# Antibody variants against a YozE SAM-like domain

The target is a YozE SAM-like domain-containing protein from Eubacteriales. Its site is mostly helical, with adjoining loops, and mixes charged side chains with hydrophobic ones.

Target sequence: MSDFMKWLYAHYIRPQLDAAPPDDYEMPLSLLEGELTSEMAADYEKAREFTAIHAFLLGLRTGRGLPL

Starting antibody Fv: VH: QVELVQSGAEVKKPGESLKISCKGSGYNFNWYWFGWVRQAPGKGLEWMGIIVLGTSVTRYSPSFQGQVTISADKSISTAYLQWSSLKASDTAMYYCATKRFFRYRLQYWGQGTLVTVSS VL: DIALTQPASVSGSPGQSITISCTGTSSDTDIMDFLSWYQQHPGKAPKLMIYYAFQRASGVSNRFSGSKSGNTASLTISGLQAEDEADYYCSSYDFGNSHFVFGGGTKLTVL

None of these binders has been made or assayed, and all structures and outcomes are computed. Numbering runs sequentially along each chain. Each variant is compared with the parent sequence, meaning the best design so far.

## Heavy-chain loops and CDR-L3

Q: Heavy-chain Val52, in CDR-H2, has no stable contact with the target. Does p.Val52Leu lose or gain affinity?

A: Neither is predicted, so the parent sequence stays. Leu52 only grazes target Ser30. Heavy-chain Trp33 gains a hydrogen bond to target Glu33 while light-chain Tyr52 leaves target Arg14, changes that may offset each other.

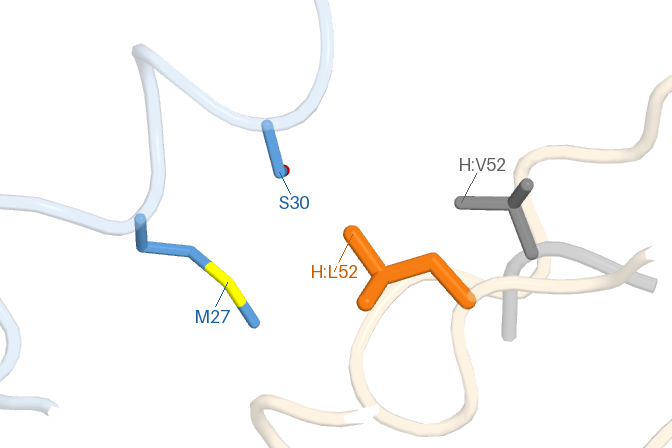
Heavy-chain p.Val52Leu, with the old side chain gray, the new one orange, and target Met27 and Ser30 blue. The close-ups each come from a single predicted structure, whose polar contacts are dashed; a bond that most other predictions lack is treated as absent in the text.

Q: Light-chain Gly96, in CDR-L3, also lacks a lasting contact. Does p.Gly96Ser strengthen or weaken the complex?

A: It does neither in the prediction and is set aside. Serine finds no steady partner on the target either.

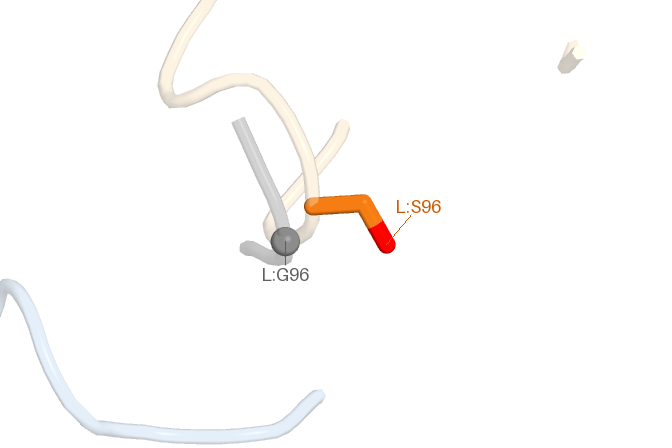
Light-chain p.Gly96Ser, with no target residue near enough to draw.

Q: Heavy-chain Tyr27, in CDR-H1, rests against target Pro21 and Pro22. Would p.Tyr27Ile be preferred over the parent sequence?

A: No, neither is predicted to bind better. Isoleucine gives up both proline contacts, which suggests that they contribute little.

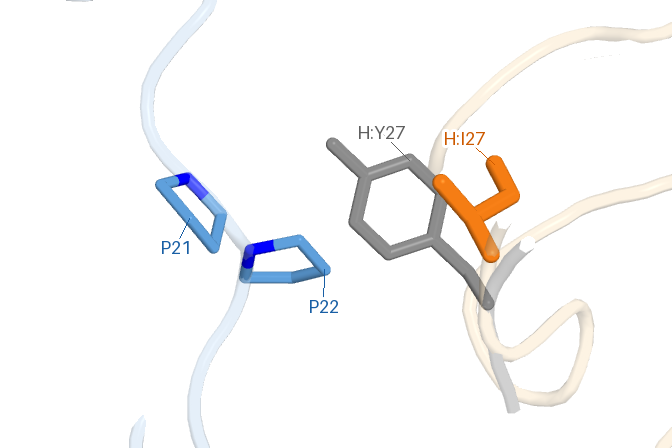
Heavy-chain p.Tyr27Ile with target Pro21 and Pro22.

## The light chain and the target's charged residues

Q: Light-chain Phe34, in CDR-L1, lies against target Ala41, Ala42 and Glu45, while light-chain Ser98, in CDR-L3, brushes target Gly34. Assume p.Phe34Tyr and p.Ser98Leu are introduced together. Is binding predicted to drop?

A: No, it is predicted to rise sharply, and this variant becomes the parent sequence. Tyr34 lightly touches target Arg14 and Glu45, and Leu98 settles against target Ser38. Heavy-chain Arg59 gains hydrogen bonds to the target backbone at Glu33 and Leu36, as does heavy-chain Arg103 at Asp18, although some packing is lost elsewhere. The whole Fv may sit better, but this variant cannot divide the credit between the swaps.

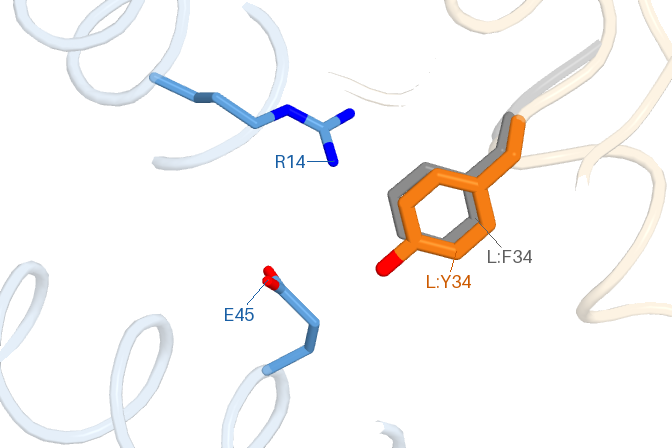
Light-chain p.Phe34Tyr with target Arg14 and Glu45, the old binder laid onto the new pose.

Q: Heavy-chain Tyr27 now has no stable contact. Heavy-chain Arg103, in CDR-H3, forms a salt bridge with target Asp18 and hydrogen bonds to the backbone of Leu17 and Asp18, but lies near the target's positive Arg48. Should I expect p.Tyr27Phe with p.Arg103Pro to boost binding?

A: No, expect a steep decline, so neither swap is kept. The complex cannot be modelled reliably, leaving the new contacts unknown. Proline is the likelier cause, since it has no charge and cannot donate hydrogen bonds, but its effect is not isolated.

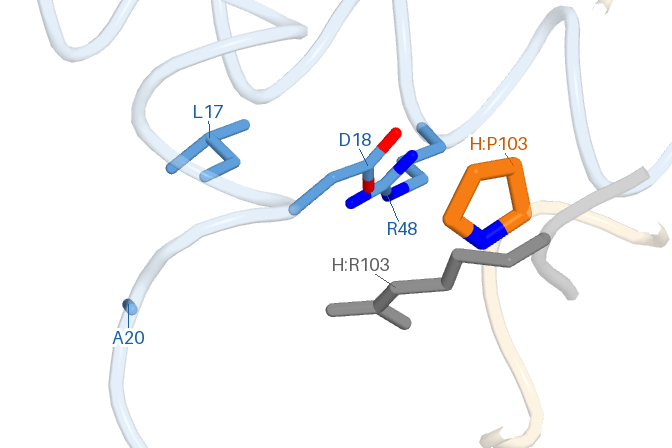
Heavy-chain p.Arg103Pro with target Leu17, Asp18, Ala20 and Arg48.

Q: Light-chain Tyr93, in CDR-L3, just reaches target Glu33. Would p.Tyr93Phe count as an affinity-maturing swap?

A: No, predicted affinity stays flat, and tyrosine remains. Phe93 makes no steady contact. Heavy-chain Tyr104 shifts its hydrogen bond from target Glu45 to Glu33, and light-chain Tyr34 picks up Glu45. The removed hydroxyl seems dispensable.

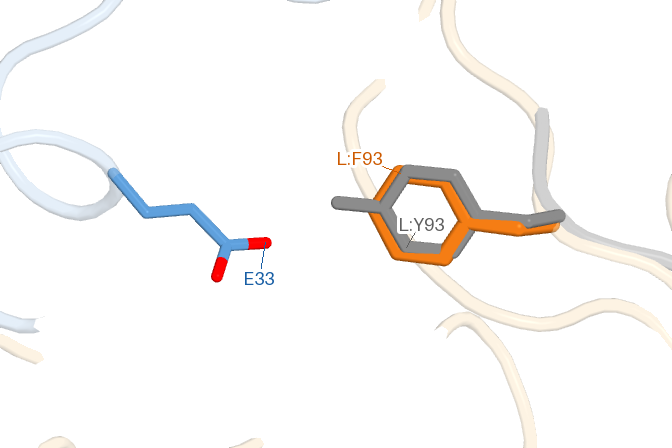
Light-chain p.Tyr93Phe with target Glu33.

Q: Light-chain Tyr52, in CDR-L2, leans on target Arg14, and the backbone of light-chain Gly96 now hydrogen-bonds to target Ser38. Does combining p.Tyr52Asp and p.Gly96Ser lose or gain affinity?

A: It loses predicted affinity, and the pair is dropped. Ser96 keeps the backbone bond. Asp52 forms a salt bridge with target Arg14 but sits near the negative Asp18. Repulsion there, or the loss of glycine's flexibility, could contribute.

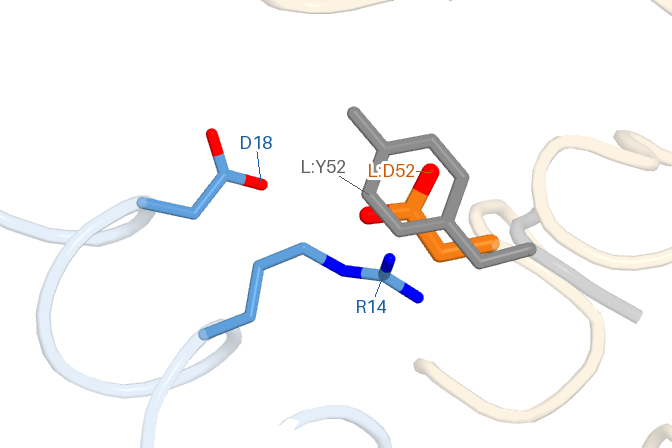
Light-chain p.Tyr52Asp with target Arg14 and Asp18.

## CDR-H2, CDR-L2 and CDR-L3

Q: In the current parent sequence, heavy-chain Val52 skims target Leu31. Does p.Val52Leu strengthen or weaken this complex?

A: It strengthens the modelled complex and is carried forward. Leu52 presses against target Ser30, while heavy-chain Trp31 moves from target Pro22 and Asp23 onto Glu26, Ser30 and Leu31. The longer side chain probably helps both residues fit the helix. The same swap is neutral in the starting design, so its value appears to depend on the accompanying light-chain swaps.

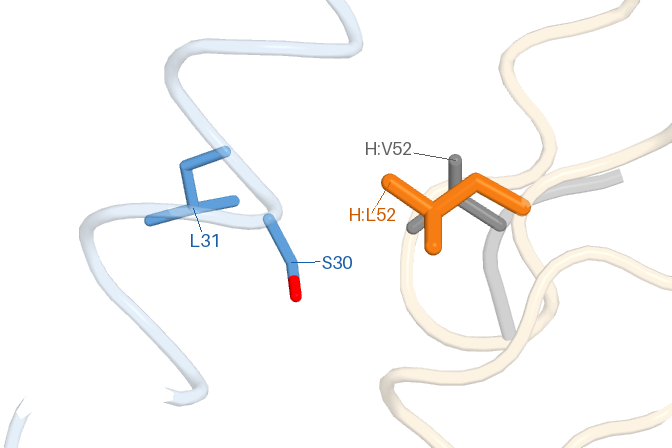
Heavy-chain p.Val52Leu with target Ser30 and Leu31.

Q: Light-chain Leu98 now covers target Thr37 and Ser38. Would p.Leu98His be preferred for engaging the target?

A: No, the parent sequence is predicted to bind far better. His98 keeps Thr37 and hydrogen-bonds to the backbone of target Leu36, but loses Ser38. Heavy-chain Arg59 also loses its own bond to Leu36. A polar ring seems to fit here less well than leucine, and may displace a useful neighbour.

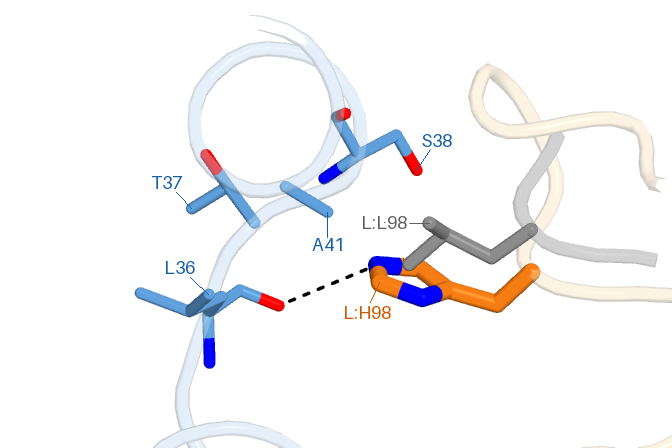
Light-chain p.Leu98His with target Leu36, Thr37, Ser38 and Ala41.

Q: Light-chain Gln55, in CDR-L2, rests on target Pro15. Assume p.Gln55Leu is introduced. Is binding predicted to drop?

A: No, it is predicted to stay level, and glutamine is retained. Leucine rests on the same proline, so this contact apparently accepts either a polar or a nonpolar side chain.

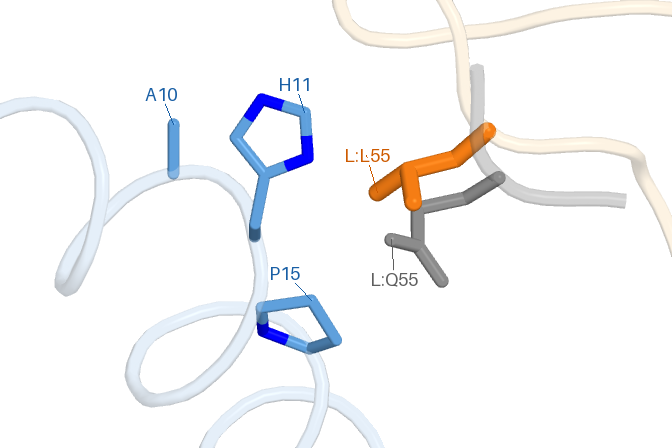
Light-chain p.Gln55Leu with target Ala10, His11 and Pro15.

Q: Light-chain Tyr52 still lies against target Arg14. Should I expect p.Tyr52Asp alone to boost binding?

A: No, expect no change, and the parent sequence stands. Asp52 touches Arg14 and forms a salt bridge with it, but approaches target Asp18, which loses its bridge to heavy-chain Arg105. These effects plausibly cancel. The earlier decline alongside light-chain p.Gly96Ser may therefore reflect the serine, the combination or the different parent sequence.

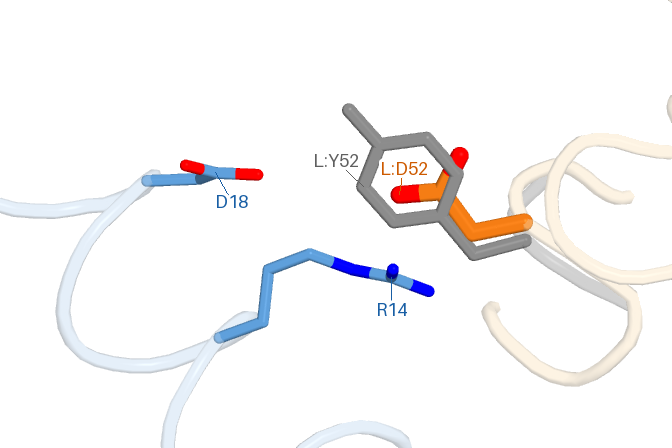
Light-chain p.Tyr52Asp beside target Arg14 and Asp18.

Q: Light-chain p.Leu98Ser restores the starting residue where leucine contacts target Thr37 and Ser38. Would this swap mature affinity?

A: No, it erodes predicted affinity, so leucine stays. Serine only brushes Ser38, and heavy-chain Tyr104 loses its hydrogen bond to target Glu45. Serine is probably too small to fill the space. This supports a share for Leu98 in the earlier paired gain, while the share of light-chain Tyr34 remains unknown.

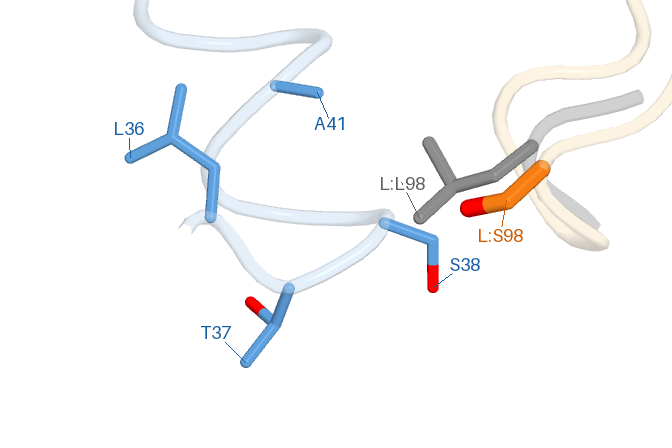
Light-chain p.Leu98Ser with target Leu36, Thr37, Ser38 and Ala41.

## The heavy chain around target Ser30 and Glu33

Q: Heavy-chain Phe102, in CDR-H3, nestles among target Leu29, Leu32, Glu33, Leu36, Tyr44 and Arg48, and its backbone hydrogen-bonds to Glu33. Does p.Phe102Trp lose or gain affinity?

A: It is predicted to lose affinity and is not kept. Tryptophan preserves most of these contacts but loses Leu36. The larger ring probably matches the shape of this hydrophobic pocket less well.

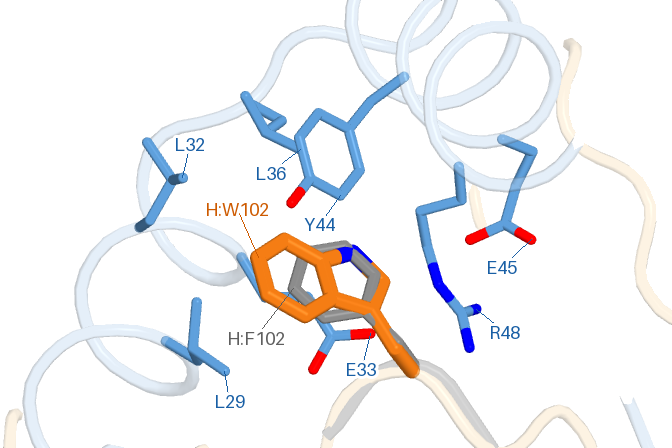
Heavy-chain p.Phe102Trp with target Leu29, Leu32, Glu33, Leu36, Tyr44 and Arg48.

Q: Next door, heavy-chain Phe101 lies across target Pro22, Glu26, Leu29 and Ser30. Does p.Phe101Gln strengthen or weaken the complex?

A: It strengthens the computed complex and joins the parent sequence. Glutamine gives up Pro22, keeps the other three contacts and adds a hydrogen bond to Glu26. Heavy-chain Arg100 and Arg103 gain bonds to the target backbone at Ala20 and Leu17, respectively. An amide likely suits this partly polar surface because it can both pack and donate a hydrogen bond to the carboxylate.

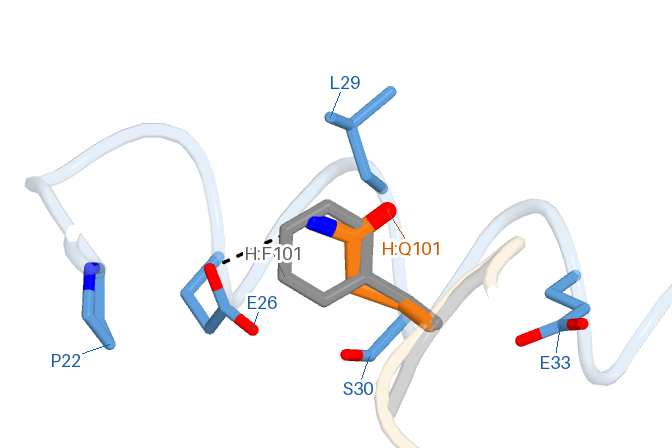
Heavy-chain p.Phe101Gln with target Pro22, Glu26, Leu29, Ser30 and Glu33.

Q: Heavy-chain Phe102 still sits among the target's leucines, next to Glu33, Tyr44 and Arg48. Would p.Phe102Lys be preferred over the parent sequence?

A: No, the parent sequence is expected to bind better. Lysine gains a salt bridge with target Glu33 but loses Leu29, Leu32 and Leu36. The charge pair apparently cannot repay the lost hydrophobic packing. Together with the tryptophan variant, this suggests that both shape and nonpolar character matter here.

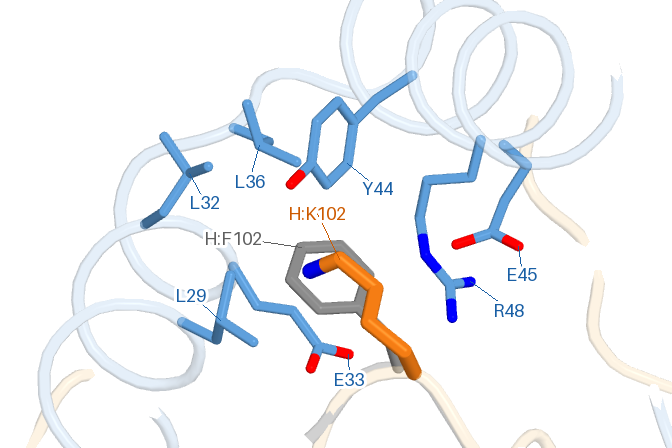
Heavy-chain p.Phe102Lys with target Leu29, Leu32, Glu33, Leu36, Tyr44 and Arg48.

Q: Heavy-chain Leu52 sits against target Ser30. Assume p.Leu52Thr is introduced. Is binding predicted to drop?

A: Yes, it is predicted to drop sharply, and leucine is retained. Threonine scarcely reaches Ser30, and heavy-chain Trp31 loses its hold on target Ser30 and Leu31. New contacts elsewhere do not compensate. Like valine, threonine is short and branches near the backbone, so it probably lacks the reach to support this packing.

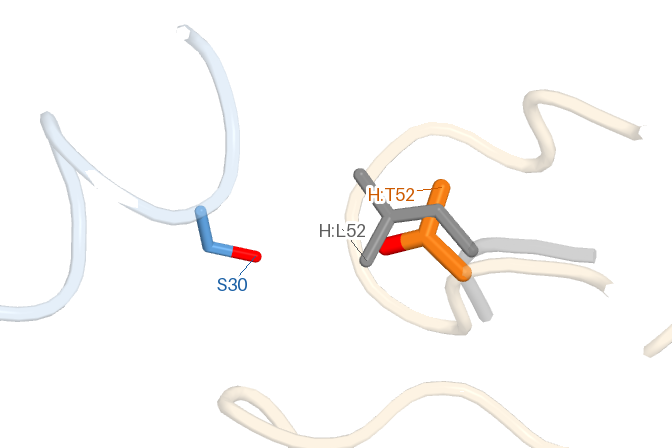
Heavy-chain p.Leu52Thr with target Ser30.

## The whole interface

The best design carries heavy-chain p.Val52Leu and p.Phe101Gln with light-chain p.Phe34Tyr and p.Ser98Leu. It is predicted to bind far better than the start, and its interface is modelled with confidence.

Final sequence: VH: QVELVQSGAEVKKPGESLKISCKGSGYNFNWYWFGWVRQAPGKGLEWMGIILLGTSVTRYSPSFQGQVTISADKSISTAYLQWSSLKASDTAMYYCATKRQFRYRLQYWGQGTLVTVSS VL: DIALTQPASVSGSPGQSITISCTGTSSDTDIMDYLSWYQQHPGKAPKLMIYYAFQRASGVSNRFSGSKSGNTASLTISGLQAEDEADYYCSSYDFGNLHFVFGGGTKLTVL

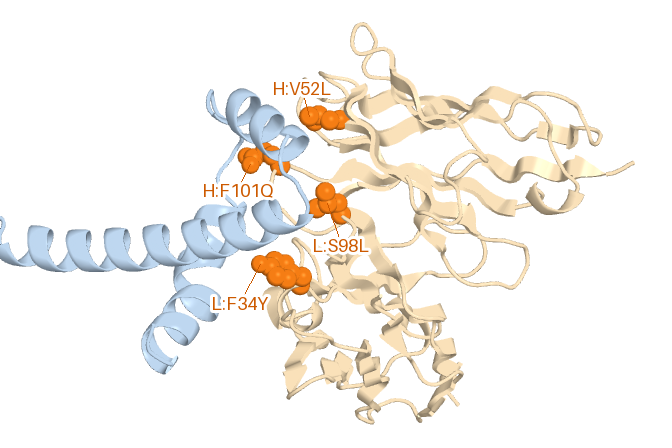
The final complex, with the target pale blue, the binder pale orange and the side chains that differ from the start as orange spheres.

The predictions favor a CDR-H3 that combines a hydrophobic anchor with polar neighbours. Heavy-chain Phe102 fills the target's leucine-lined pocket, and Gln101 beside it hydrogen-bonds to target Glu26. Heavy-chain Lys99, Arg100, Arg103 and Arg105 pair with the target's acidic Glu33, Glu26 and Asp18, though no variant isolates their contributions. Leucine is favored at heavy-chain 52, against target Ser30, once the light-chain swaps are present, and at light-chain 98, against target Thr37 and Ser38.

Heavy-chain 27 and light-chain 55 and 93 tolerate the single swaps tried, and aspartate at light-chain 52 brings no predicted benefit despite its salt bridge. The predictions argue against tryptophan or lysine at heavy-chain 102, threonine at heavy-chain 52, histidine or serine at light-chain 98, and probably proline at heavy-chain 103. They favor a new polar bond when most of the surrounding packing and the neighbouring bonds survive.